The target is a PadR N-terminal domain-containing transcription regulator from Corynebacterium.

Target sequence: MTFPQPWIRAFMPTAVLRCLRDGPAHGYAIAQSLEALGFGRPKGGSLYPVLGKLEDAGFIEASWAPSESGPGRKTYAITTKGEAELADAHAMLDQLRASLLDAPTTRKDTK

Starting antibody Fv (each chain numbered sequentially; H: marks heavy, L: light, and target residues have no prefix): VH: QVQLVQSGAEVKKPGASVKVSCKAFGYTFTRLKIHWVRQAPGQGLEWVGWIATDPVITNYAQKFQGRVTMTRDTSISTAYMELSRLRSDDTAVYYCARQRRGSGALLIWGQGTMVTVSS VL: DIQMTQSPSSVSASVGDRVTIACRASESIVFYLNWYQQRPGKAPQLLIYAASKLQSGVPSRFSGSGSGTDFTLTINSLQPEDFATYYCQQDIYRLATFGGGTKLEIK

All structures and binding effects here come from computation, not measurement.

## Mutant 1

Q: What does H:L32R + H:R101I + L:D91S do to the starting design, our first baseline?

A: Predicted affinity falls sharply. In the baseline, H:L32 rests against D22, H:R101 grazes it, and the L:D91 backbone hydrogen-bonds to R21. The mutant cannot be placed reliably on the target, and no single swap can be blamed.

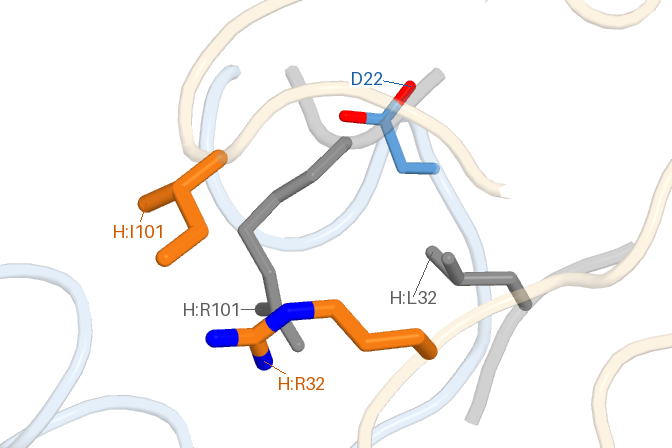
H:L32R + H:R101I beside D22, with old side chains gray, new ones orange and target residues blue. The close-ups each come from a single predicted structure, whose polar contacts are dashed; the discussion ignores those that don't recur across predictions.

## Mutant 2

Q: How does H:G102Y + L:Y32R + L:Y93E fare?

A: It is a far poorer predicted binder, with no dependable bound structure. Baseline L:Y32 lies against R21, A87 and H90 and hydrogen-bonds to H90, while L:Y93 covers E83 and A84. Replacing both rings with charged groups plausibly spoils this packing, though H:G102Y may also contribute.

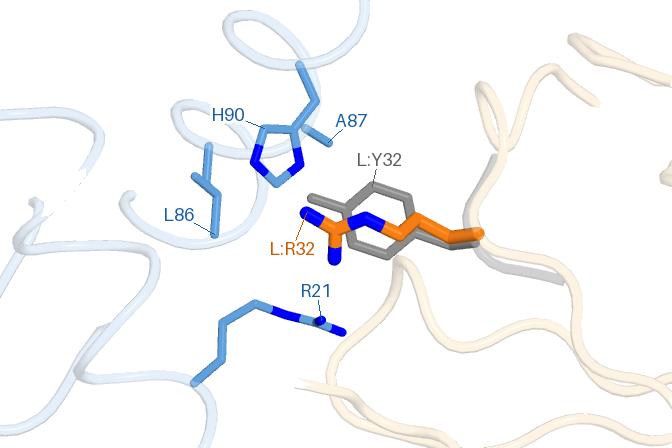
L:Y32R overlaid on the baseline pose, with R21, L86, A87 and H90.

## Mutant 3

Q: What follows from H:L32S + H:P55F + L:Q55A?

A: The swaps are predicted to destabilize the complex greatly, leaving its arrangement uncertain. L:Q55 has no steady target contact, so suspicion falls more on the heavy chain, where H:L32 meets D22 and H:P55 fits against P24 and T75.

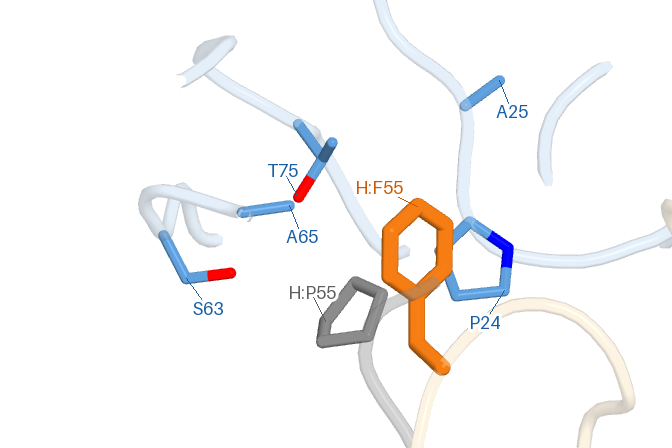
H:P55F near P24, S63, A65 and T75.

## Mutant 4

Q: What about H:P55L alone?

A: Predicted affinity falls, and no trustworthy pose emerges. Leucine is nonpolar too, so hydrophobicity alone seems insufficient beside P24 and T75. Proline's compact ring may fit better or help shape CDR-H2.

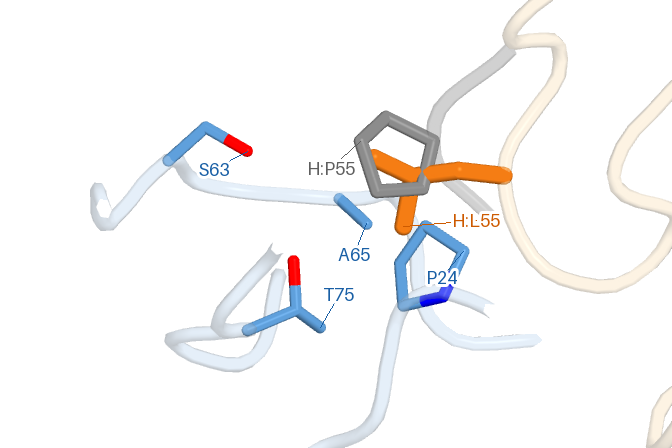
H:P55L near P24, S63, A65 and T75.

## Mutant 5

Q: What happens with H:G102E, in CDR-H3?

A: The mutant is a poorer predicted binder. The baseline glycine hydrogen-bonds to D22 through its backbone. The new contacts are uncertain, but a glutamate here could be repelled by that aspartate.

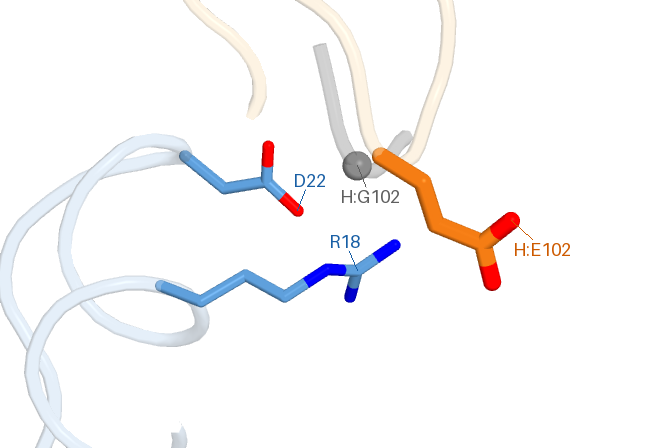
H:G102E beside R18 and D22.

## Mutant 6

Q: What does L:R94S do in CDR-L3?

A: It is predicted to stabilize the complex. Arginine lies against T80 and E83, whereas serine hydrogen-bonds to E83, and neighboring L:Y93 gains contact with A87. A small hydroxyl side chain may let the loop settle better against the target helix. This mutant becomes the baseline.

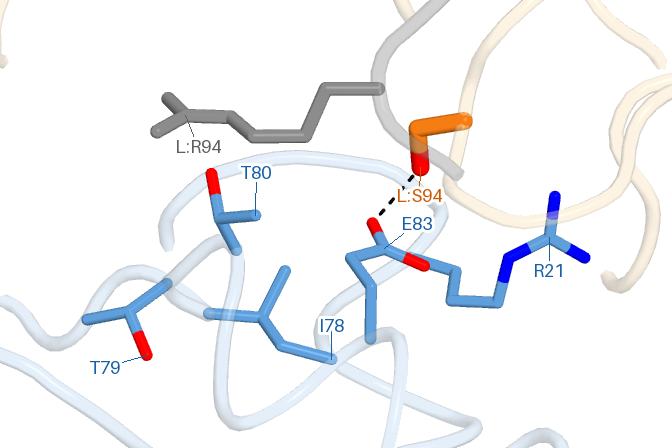
L:R94S with R21, T80 and E83.

## Mutant 7

Q: How does H:D54N + H:G102L + L:S94D compare with that baseline?

A: Predicted affinity rises, and all three swaps carry forward. H:L102 keeps the baseline's backbone hydrogen bonds to R18 and D22 and adds nonpolar contact with C19 and L37. L:D94 trades the hydrogen bond to E83 for a salt bridge with R21, but sits near E83's like charge. H:N54 remains peripheral. The leucine packing is a plausible source of the gain, although it is not tested alone.

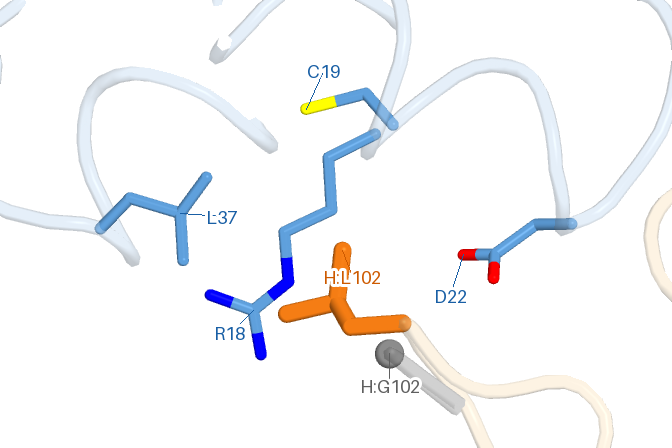
H:G102L among R18, C19, D22 and L37.

## Mutant 8

Q: What is the effect of H:L32Y + L:D94S?

A: The modelled interface improves, making this the baseline. H:Y32 rests on D22 as leucine did. The restored L:S94 hydrogen-bonds to both R21 and E83, giving up the salt bridge but removing a negative charge beside E83. H:P55 also regains contact with T75. Either swap, or both, could be responsible.

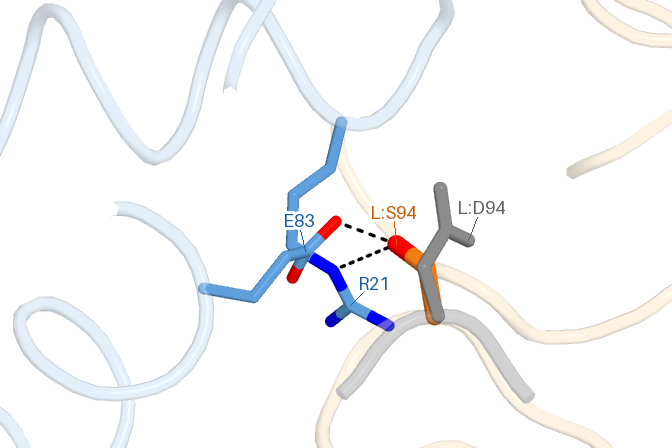
L:D94S with R21 and E83.

## Mutant 9

Q: Where does H:Y32M + L:D91K + L:Y93L lead?

A: Predicted affinity falls steeply, and the binding geometry is unresolved. The swaps remove one aromatic ring from D22 and another from E83, A84 and A87. They also put lysine where the backbone bonds to positively charged R21. Lost packing and repulsion are both possible causes.

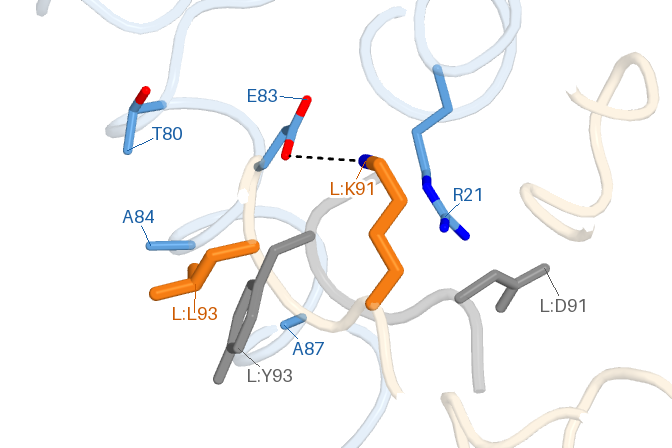
L:Y93L + L:D91K near R21, E83, A84 and A87.

## Mutant 10

Q: How does H:I57Y, in CDR-H2, perform?

A: It is a poorer predicted binder. Isoleucine only brushes P24 and A77, while tyrosine packs against both and against E61, to which it also hydrogen-bonds. L:D91 gains a salt bridge with R21 as well. These added contacts do not explain the decline, and the swap is dropped.

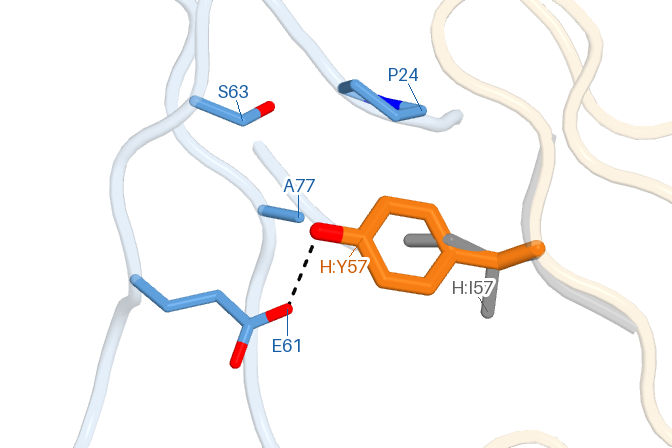
H:I57Y with P24, E61, S63 and A77.

## Mutant 11

Q: What does the charge reversal H:R101E do?

A: Predicted affinity is essentially unchanged. Arginine skims D22, Q32, S33 and A36, and glutamate skims only D22, while L:D91 gains a salt bridge with R21. Such marginal contact may explain why either charge is tolerated. The baseline keeps arginine.

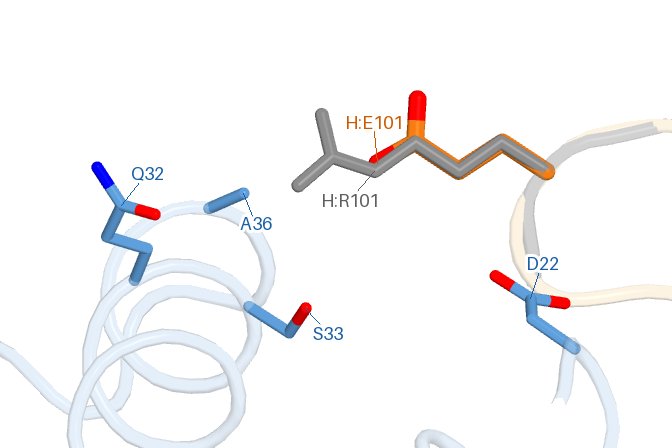
H:R101E near D22, Q32, S33 and A36.

## Mutant 12

Q: What comes of H:N54V + L:F31H?

A: The modelled interface deteriorates severely. L:F31 packs against H90 and D94, but histidine holds no steady contact there. H:V54 stays at the fringe, while adjacent H:P55 loses its packing against T75. The damage could arise at either site.

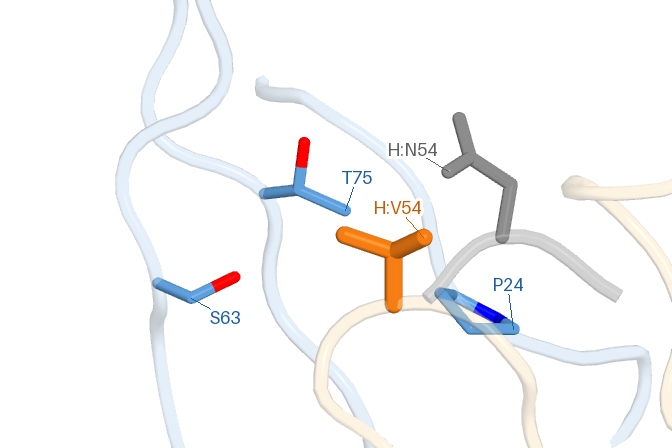
H:N54V near P24, S63 and T75.

## Mutant 13

Q: What about H:L102D + L:Y32I?

A: The pair is predicted to destabilize the complex strongly, with no reliable pose. Aspartate replaces the leucine that covers C19 and L37, bringing negative charge toward D22. Isoleucine lacks both the ring of L:Y32 and its hydroxyl, a likely partner for H90. Both changes may be costly.

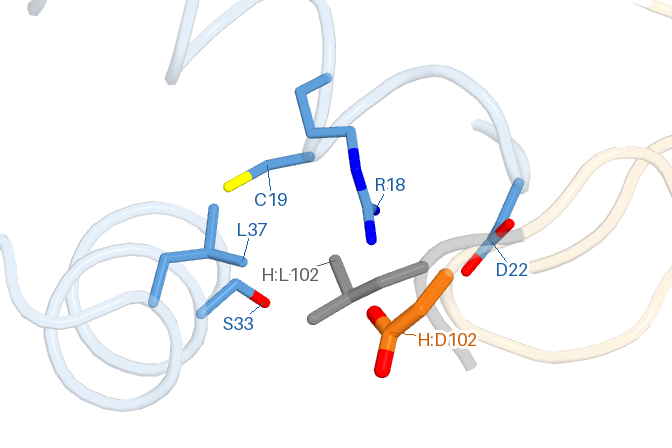
H:L102D among R18, C19, D22 and L37.

## Mutant 14

Q: How does H:K33S + L:S94N turn out?

A: Predicted affinity falls. H:S33 keeps the backbone hydrogen bond with D22 but loses lysine's bond to the R21 backbone and its packing along D22 and G23. L:N94 still bonds to R21 but merely rests against E83. L:Y32 also loses its packing with R21, and L:Y93 with E83, suggesting a wider loosening that cannot be assigned to one swap.

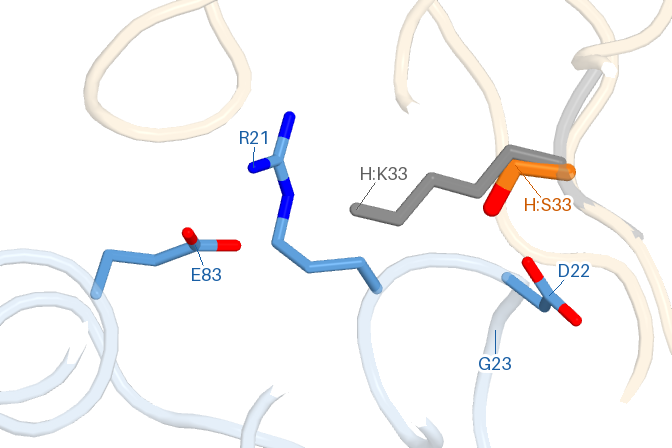
H:K33S with R21, D22, G23 and E83.

## Mutant 15

Q: What does H:K33Y + L:F31T do?

A: It yields a much poorer predicted binder whose placement is uncertain. A bulky tyrosine may not fit where flexible lysine runs along R21 to G23, and threonine offers less surface than phenylalanine to H90 and D94. Their separate effects are unknown.

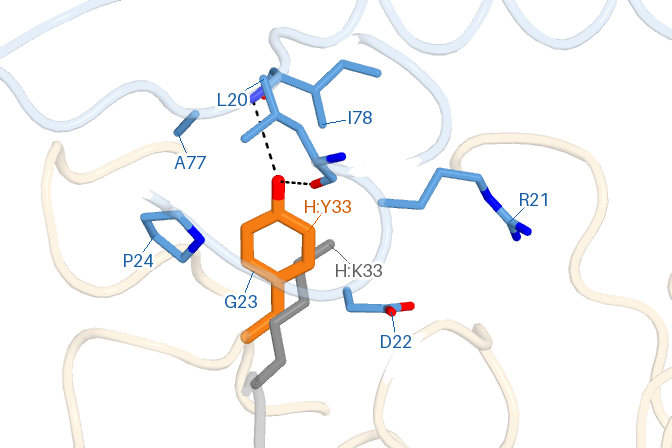
H:K33Y near R21, D22, G23 and P24.

## The overall picture

Mutant 8 ranks highest and is a far better predicted binder than the start, from which it differs by H:L32Y + H:D54N + H:G102L + L:R94S.

Its sequence: VH: QVQLVQSGAEVKKPGASVKVSCKAFGYTFTRYKIHWVRQAPGQGLEWVGWIATNPVITNYAQKFQGRVTMTRDTSISTAYMELSRLRSDDTAVYYCARQRRLSGALLIWGQGTMVTVSS VL: DIQMTQSPSSVSASVGDRVTIACRASESIVFYLNWYQQRPGKAPQLLIYAASKLQSGVPSRFSGSGSGTDFTLTINSLQPEDFATYYCQQDIYSLATFGGGTKLEIK

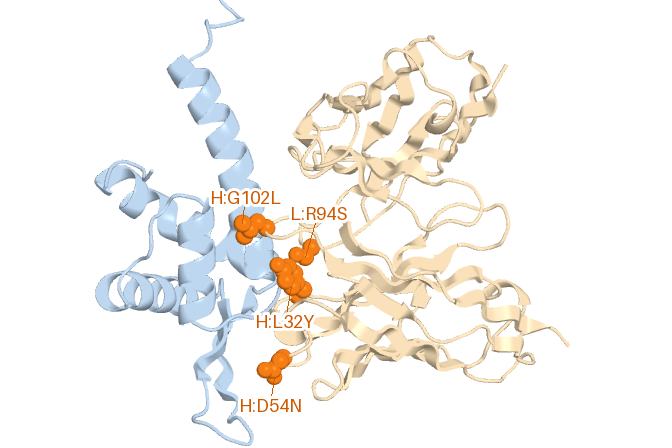
The whole final complex, with the target pale blue, the binder pale orange and side chains that differ from the start as orange spheres.

The predictions favor a binder that grips two neighboring patches. Around R21 to P24, they favor hydrogen bonds to the target backbone from H:K33 and H:Q99, a backbone bond from L:D91 to R21, and compact H:A52 and H:P55 against P24. The best design also sets H:Y32 on D22 and nonpolar H:L102 against C19 and L37. Along the helix from E83 to D94, they favor aromatic L:F31, L:Y32 and L:Y93, supported by nonpolar L:V30 and L:I92. Small, polar L:S94 links the patches through R21 and E83.

Single swaps argue against leucine at H:55, tyrosine at H:57, glutamate at H:102 and arginine at L:94. Combined swaps suggest, less directly, keeping H:K33 and those light-chain rings. Extra contacts alone do not guarantee higher predicted affinity.